Student: What is the target, and where is its site?

Tutor: It is a putative auto-transporter adhesin head GIN domain-containing protein from Sphingomonadales, possibly just one domain. The site lies mostly on strands, with a few loop residues.

Student: The target sequence is: MKRLALLLALAPAPTLAAERNYSVTDFDRIRIEGPYEVTLATGTNSRARAIGDQAALDRITIEVQAGMLKIHPNRSAWGGNPGAQSGPVKIELGTRALKGVAIVGSSRLAIDTVRGLKVDLSVSGSGRLDVAAVDVDSLVLASVGAGTIALGGTAKQLRATVQGSAALEAEGLRTDDAILAAETSGRIAFRTDRTARIAANGLGEVRIAGTADCTVTGSAADVHCGK

The starting binder, a nanobody, is: QWQLVESGGGLVQAGGSLRLSCTASGFTGIIFIMGWYRQTAGNEREWVAFINSNGNAAYADSVKGRFTISRDNAKNTVYLQMNSLKPEDTAVYYCATLRFRPRGSTSWGQGTPVTVSS

This is the structural model for those sequences.
Amino acid sequence: MKRLALLLALAPAPTLAAERNYSVTDFDRIRIEGPYEVTLATGTNSRARAIGDQAALDRITIEVQAGMLKIHPNRSAWGGNPGAQSGPVKIELGTRALKGVAIVGSSRLAIDTVRGLKVDLSVSGSGRLDVAAVDVDSLVLASVGAGTIALGGTAKQLRATVQGSAALEAEGLRTDDAILAAETSGRIAFRTDRTARIAANGLGEVRIAGTADCTVTGSAADVHCGK
Amino acid sequence: QWQLVESGGGLVQAGGSLRLSCTASGFTGIIFIMGWYRQTAGNEREWVAFINSNGNAAYADSVKGRFTISRDNAKNTVYLQMNSLKPEDTAVYYCATLRFRPRGSTSWGQGTPVTVSS
């Protein structure tokens, strides 16, 4: 007498977060295209891993070319844009030193520290770049679109371009000399103590703390700079 | 949904010590970066110290060697041990997290005042 009926309910398999480790060579520049949640630790070994559901991880390229770590959606053989992703993807990075970051799209990147001579940071689109502390000689920032760069620490020289509705949230950043080109409805804040050259042509508040001698040009009405 | 709760500020004489703490309550998981800013009267906030989830710390030059930051990842709690305090350390100390700021979440605590008398 054979028992042919199974009484076990077939539960759907749980959706588990998968993890991938990527073999990466050393890099000091990062470019991120797409909608990812990324963390970077500096002063450590080069590493990369991603966490998310399997389908989302299968659609991501992480690779190093010529000292640049690139994160972007896979290119289809059909030439399609993988735009809308299944579930969220978290990416954890490490590197020894960092010279530049470019975020294109809606990714968010958090960095613990950046030390060095010259560092370039940019956000194009609606993404966000957070750096807990910089300690650099020259800092070049660009935030164009609707995104935000937020950071603290020290930079001897700052050059910043902020356009569209983008913001620069840097109340904790101290600089000696700054050049700002602002054409944004978003808020801009940082400190400079020696000189500031401010060209402001948007509706957003520009608040430059500190003791700098300020030169303000442009049509913006909401600029606060200097002593 | 979640919030930063600070404690440990107060009045202390120069050369003394205080220990600040801050807990991210209502959050599950590990916050990548936690730390402290401070603000003196009439001035902007300045960063003091940050620590990542691996225990790597960074300090402002003005406090290096006198302040020590640490964290307990299981509690999402960050501590600032402040030794050899000087009158110029007088400020409101703000806990901060450096994570992606969700809508309606605070990136700052309410602040805890520290006064160092000479």

How should I read the results?

Tutor: Every structure and outcome here is computed rather than measured. Numbering is sequential along each chain, and mutations are always in the binder.

Student: What does F32L do in CDR1?

Tutor: It is predicted to bind worse. Phe32 rests against the target's Thr39, Leu40, Ala110 and Ile111, while the leucine design has no reliable placement. That patch may prefer a broad aromatic ring.

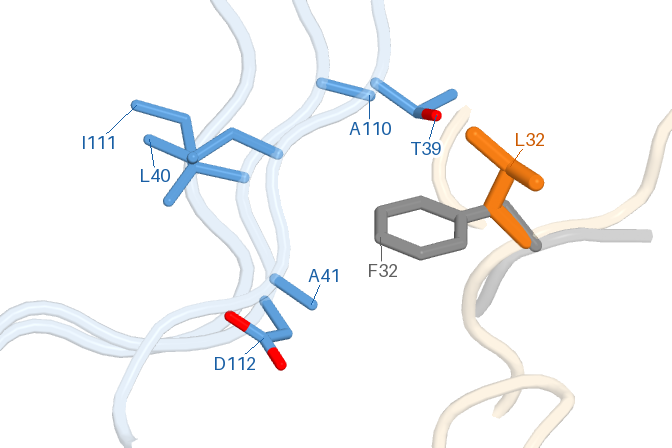
F32L is overlaid on the earlier pose, with the old side chain gray, the new one orange, and target residues including Thr39 and Ala110 blue. Each close-up shows one of several predicted models, with close polar atoms joined by dashes; the text counts only contacts that most of the models share.

Student: And I33T next door?

Tutor: This design is predicted to bind more weakly. Ile33 touches the target's Asp112 and Ala132. Threonine's polarity may be unwelcome, but its pose is too uncertain to tell.

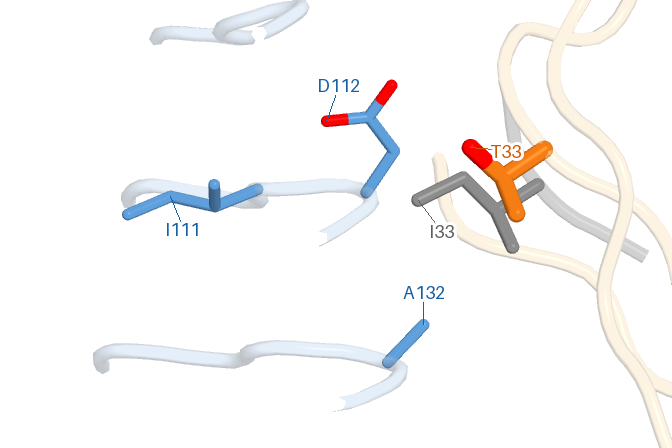
I33T is shown with target Asp112 and Ala132.

Student: What about R101K in CDR3?

Tutor: Predicted binding is about unchanged, so the start remains the running best. Arg101 only grazes the target's Arg108, Arg128 and Glu169. Lysine keeps the charge, though its placement is uncertain.

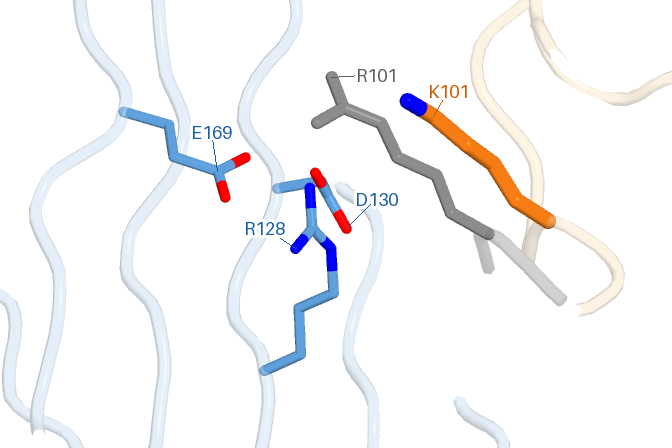
R101K appears with target Arg128, Asp130 and Glu169.

Student: How does F32P+L98P+R101F fare?

Tutor: It is inferior by the score, with no dependable pose. It removes both the Phe32 ring and Leu98, which lies against the target's Asp130 and Ala132. Prolines might also distort the loops, but the blame cannot be divided.

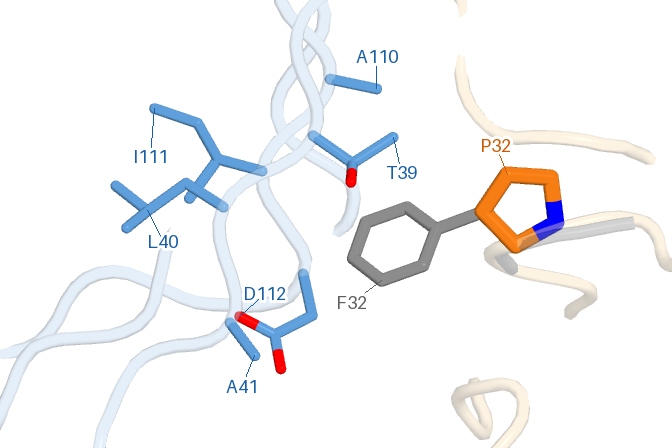
F32P is overlaid on the earlier pose near target Thr39 and Ala110.

Student: And A58S+F100E+R101G?

Tutor: This is predicted to bind better and becomes the running best. In CDR2, Ser58 sits against target Thr113, which alanine only brushed. Phe100's packing on the target strands around Val38 and Leu109 goes, and neither Glu100 nor Gly101 holds a steady contact. However, binder Arg99 gains a salt bridge to target Glu37 and a hydrogen bond to target Arg108's backbone, perhaps because the loop rearranges.

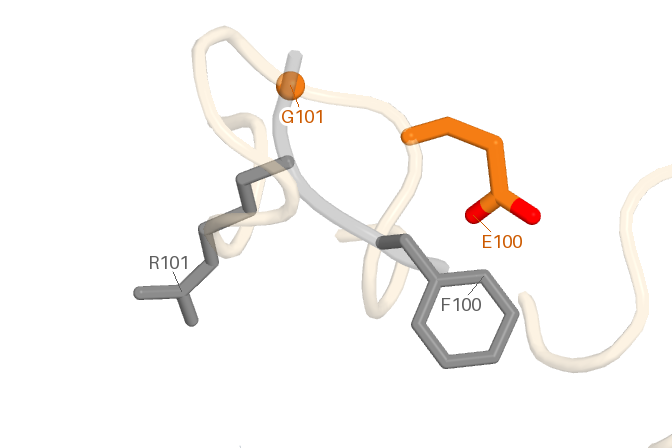
F100E and R101G are shown with the old binder overlaid on the new pose.

Student: From there, what does F32W+L98F+S105Y give?

Tutor: It is about level by the score and is not kept. On the target, Trp32 trades Ile111 for Ala41, Phe98 adds Val131, and Tyr105 reaches Asp130. Binder Arg99 loses its bond to target Arg108, possibly offsetting the added packing.

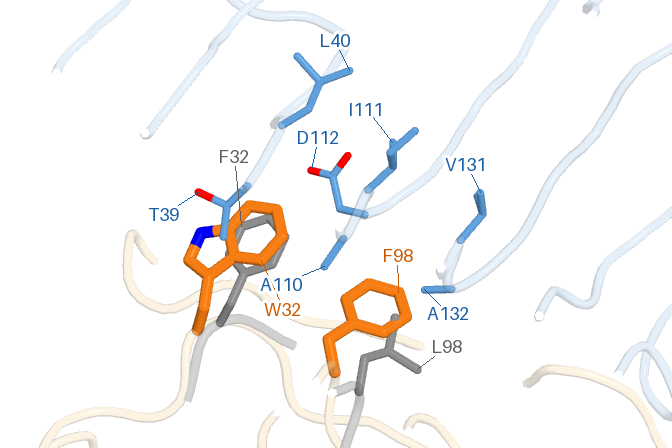
F32W and L98F appear with target Thr39, Ala110 and Val131.

Student: What about F32T+R99K+T106Y?

Tutor: It is predicted to bind far worse and cannot be placed confidently. Thr106 hardly touched the target, so losing Phe32's ring or Arg99's hydrogen-bonding group seems a likelier cause, though neither is isolated.

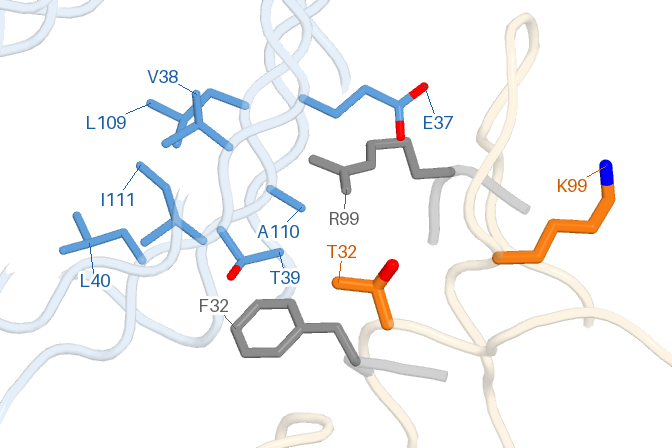
R99K and F32T appear with target Glu37, Val38 and Thr39.

Student: And T106R alone?

Tutor: That design is predicted to bind more tightly and is carried forward. Threonine only skimmed the target's Arg128 and Asp130, whereas the longer arginine hydrogen-bonds to its Val131 backbone. Binder Asp61 gains a salt bridge to target Arg115, and Ile33 and Glu100 add packing, although Arg99 loses its bonds to target Glu37 and Arg108.

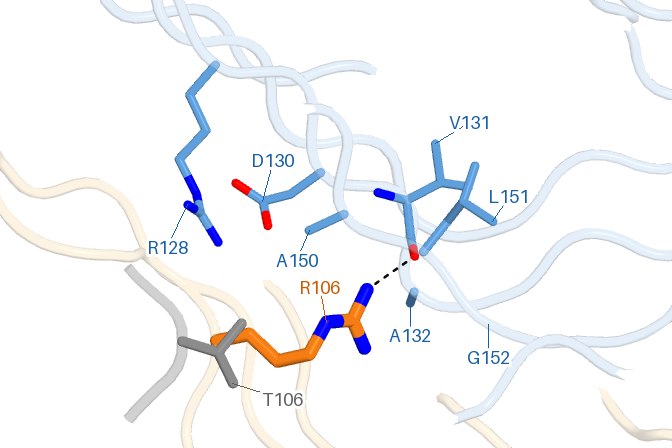
T106R is shown with target Asp130, Val131 and Ala150.

Student: What happens with F32P+P102A+R106I?

Tutor: It is far inferior by the score. Pro32 scarcely reaches target Thr39, Ile106's side chain cannot hydrogen-bond to target Val131, and position 102 stays peripheral. Weakening two anchors together probably explains it.

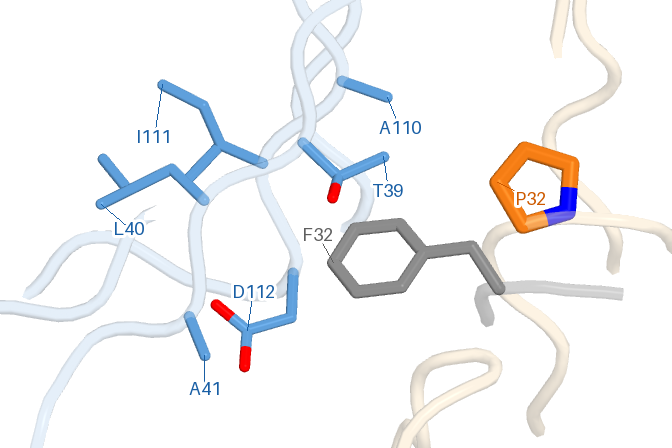
F32P appears with target Thr39, Leu40 and Ala110.

Student: What if G101R restores the original arginine?

Tutor: The design is predicted to bind worse. Gly101's backbone hydrogen-bonds to target Arg108 in the running best, but Arg101 finds no lasting partner, and binder Glu100 leaves target Lys90. Glycine may permit a loop shape that arginine resists.

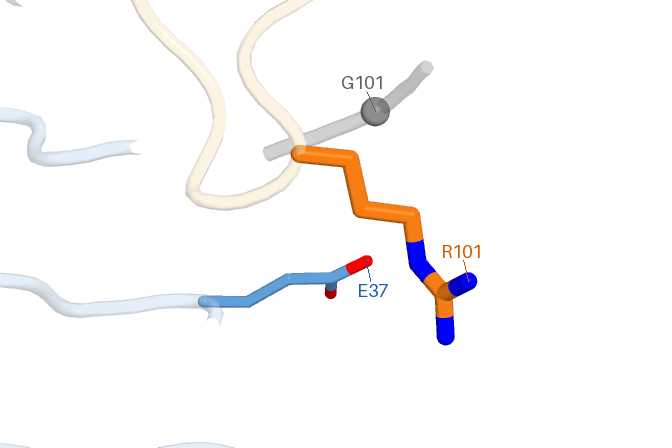
G101R is shown with target Glu37.

Student: And G104Q, further along CDR3?

Tutor: It is predicted to bind far more tightly and becomes the running best. Glycine made only glancing contact. Glutamine lies against the target's Arg108, Ala110 and Asp130, hydrogen-bonding to Asp130 and the Leu109 backbone. Its amide, both donor and acceptor, seems to suit these strands, outweighing binder Ser105's lost bond to Asp130.

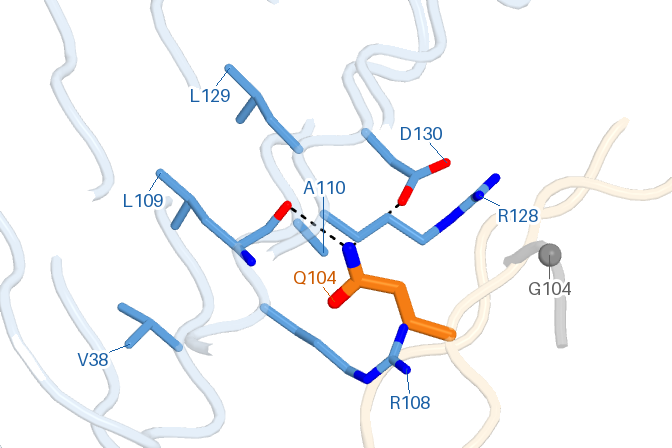
G104Q appears with target Arg108, Leu109 and Asp130, with the old binder overlaid on the new pose.

Student: How about F32Y+I33L+L98R?

Tutor: This one is predicted to bind far more weakly, with no trustworthy pose. It alters residues lying against the target's Thr39, Ala110, Asp112 and Asp130. Polar groups may disturb that packing, but there are no new contacts to confirm it.

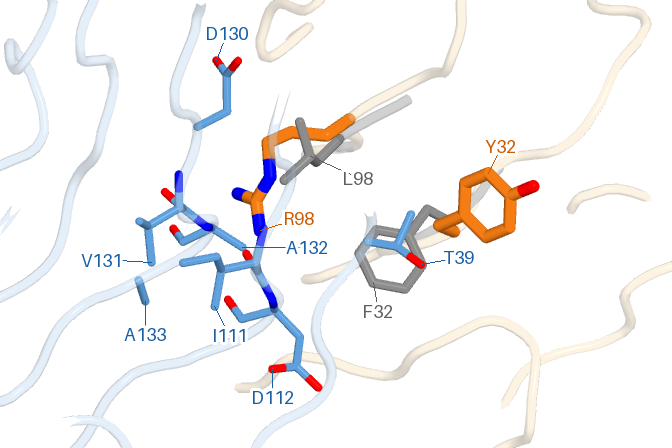
L98R and F32Y are overlaid on the earlier pose near target Thr39 and Asp130.

Student: And N52Y+P102H+R106I?

Tutor: By the score it is far inferior. Asn52's hydrogen bond to target Asp112 and Arg106's to the backbone of target Glu169 disappear. The binder adopts a different pose, with Ile106 against target Val144 and Gln163, suggesting that the old polar contacts help position it.

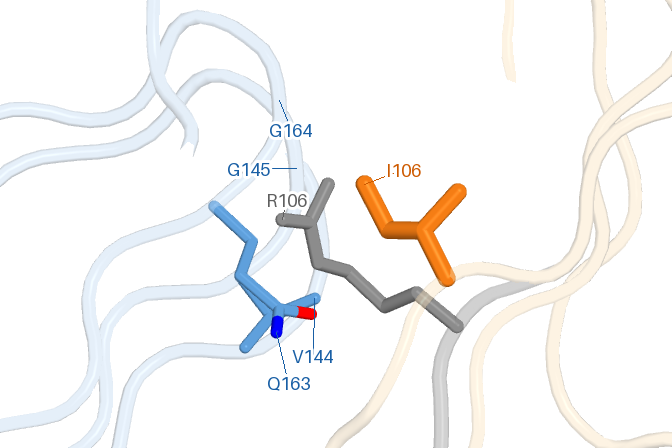
R106I appears with target Val144 and Gln163, with the old binder overlaid on the new pose.

Student: What does F32Y do by itself?

Tutor: It is predicted to bind far worse. Tyrosine gains a hydrogen bond to the target's Leu40 backbone but leaves its Ile111. Binder Asn52 loses its bond to target Asp112, and Arg106 switches from target Glu169 to Val131. Accommodating the hydroxyl may shift the binder unfavorably.

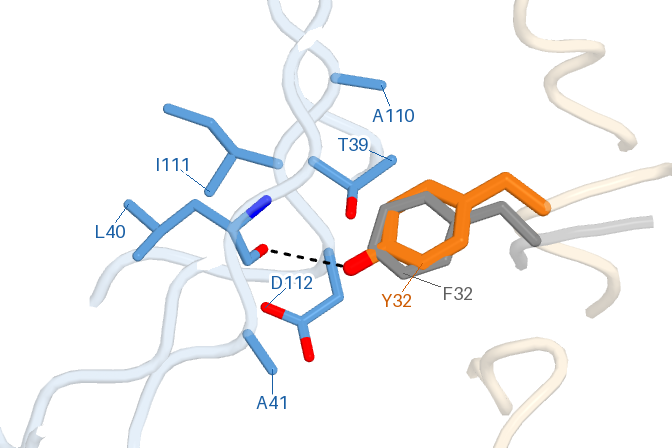
F32Y is shown with target Thr39, Leu40 and Ile111.

Student: And F32W?

Tutor: Predicted binding is about the same, so Phe32 stays. Tryptophan keeps the target's Thr39, Ala110 and Ile111 and adds Leu40 and Asp112. The patch apparently accepts a larger, mostly nonpolar ring without rewarding it.

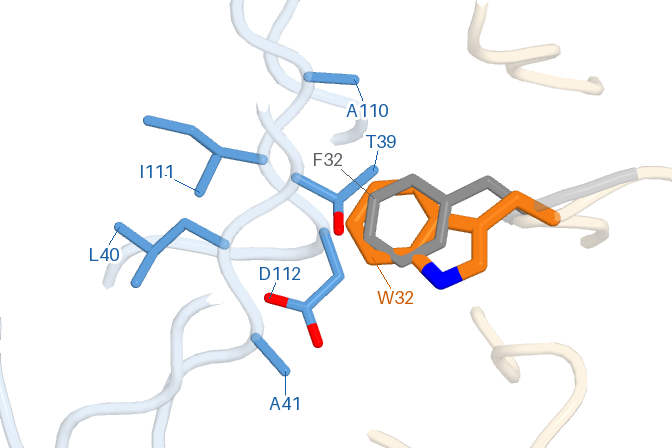
F32W is shown with target Thr39, Ile111 and Asp112.

Student: What about G101F?

Tutor: The design is predicted to bind far more weakly. Where glycine brushed the target's Glu37 and Arg108, phenylalanine meets its Lys90, but binder Gln104 loses its hydrogen bonds to target Leu109 and Asp130. Bulk here may pull CDR3 out of position.

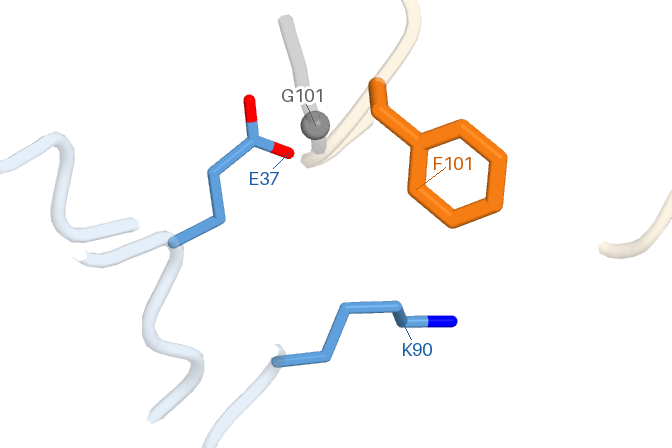
G101F appears with target Glu37 and Lys90.

Student: And I33A?

Tutor: It is roughly equal by the score and is not adopted. Alanine still touches target Asp112, and binder Phe32 and Leu98 add packing, while Arg106 loses its bond to target Glu169. Size seems dispensable here, so threonine's earlier result may reflect polarity or its different background.

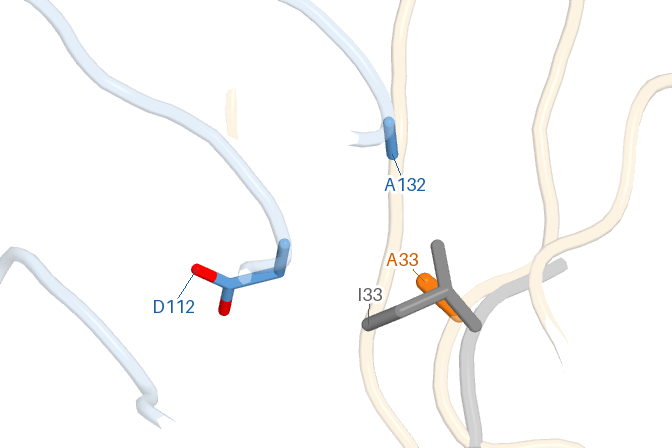
I33A is shown with target Asp112 and Ala132.

Student: Which design is best overall?

Tutor: The one carrying A58S+F100E+R101G+G104Q+T106R. It is predicted to bind far better than the start, with a confidently modelled interface.

Its sequence is: QWQLVESGGGLVQAGGSLRLSCTASGFTGIIFIMGWYRQTAGNEREWVAFINSNGNASYADSVKGRFTISRDNAKNTVYLQMNSLKPEDTAVYYCATLREGPRQSRSWGQGTPVTVSS

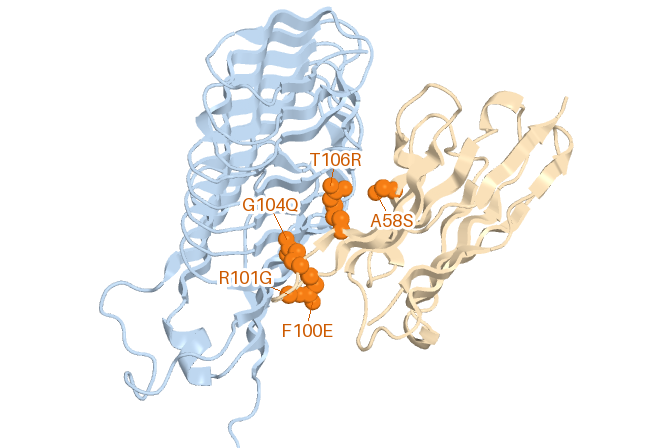
The final complex shows the target pale blue and the binder pale orange, with side chains that differ from the start as orange spheres.

Student: So what does this target want from a binder?

Tutor: The predictions favor nonpolar packing beside hydrogen bonds to the target's strands. Binder position 32 suits phenylalanine or tryptophan against target Thr39, Ala110 and Ile111. Long polar side chains, Gln104 and Arg106, reach target Asp130 and nearby backbone, and each improves predicted binding as a single mutation. Glycine is preferred at 101, while 33 tolerates alanine.

Less directly tested support comes from binder Leu98, Trp47 and Phe50 packing, and from Asn52, Ser58 and Asp61 pairing with target Asp112, Thr113 and Arg115, respectively. The predictions disfavor leucine or tyrosine at 32, threonine at 33, bulk at 101, and the combinations that put isoleucine at 106.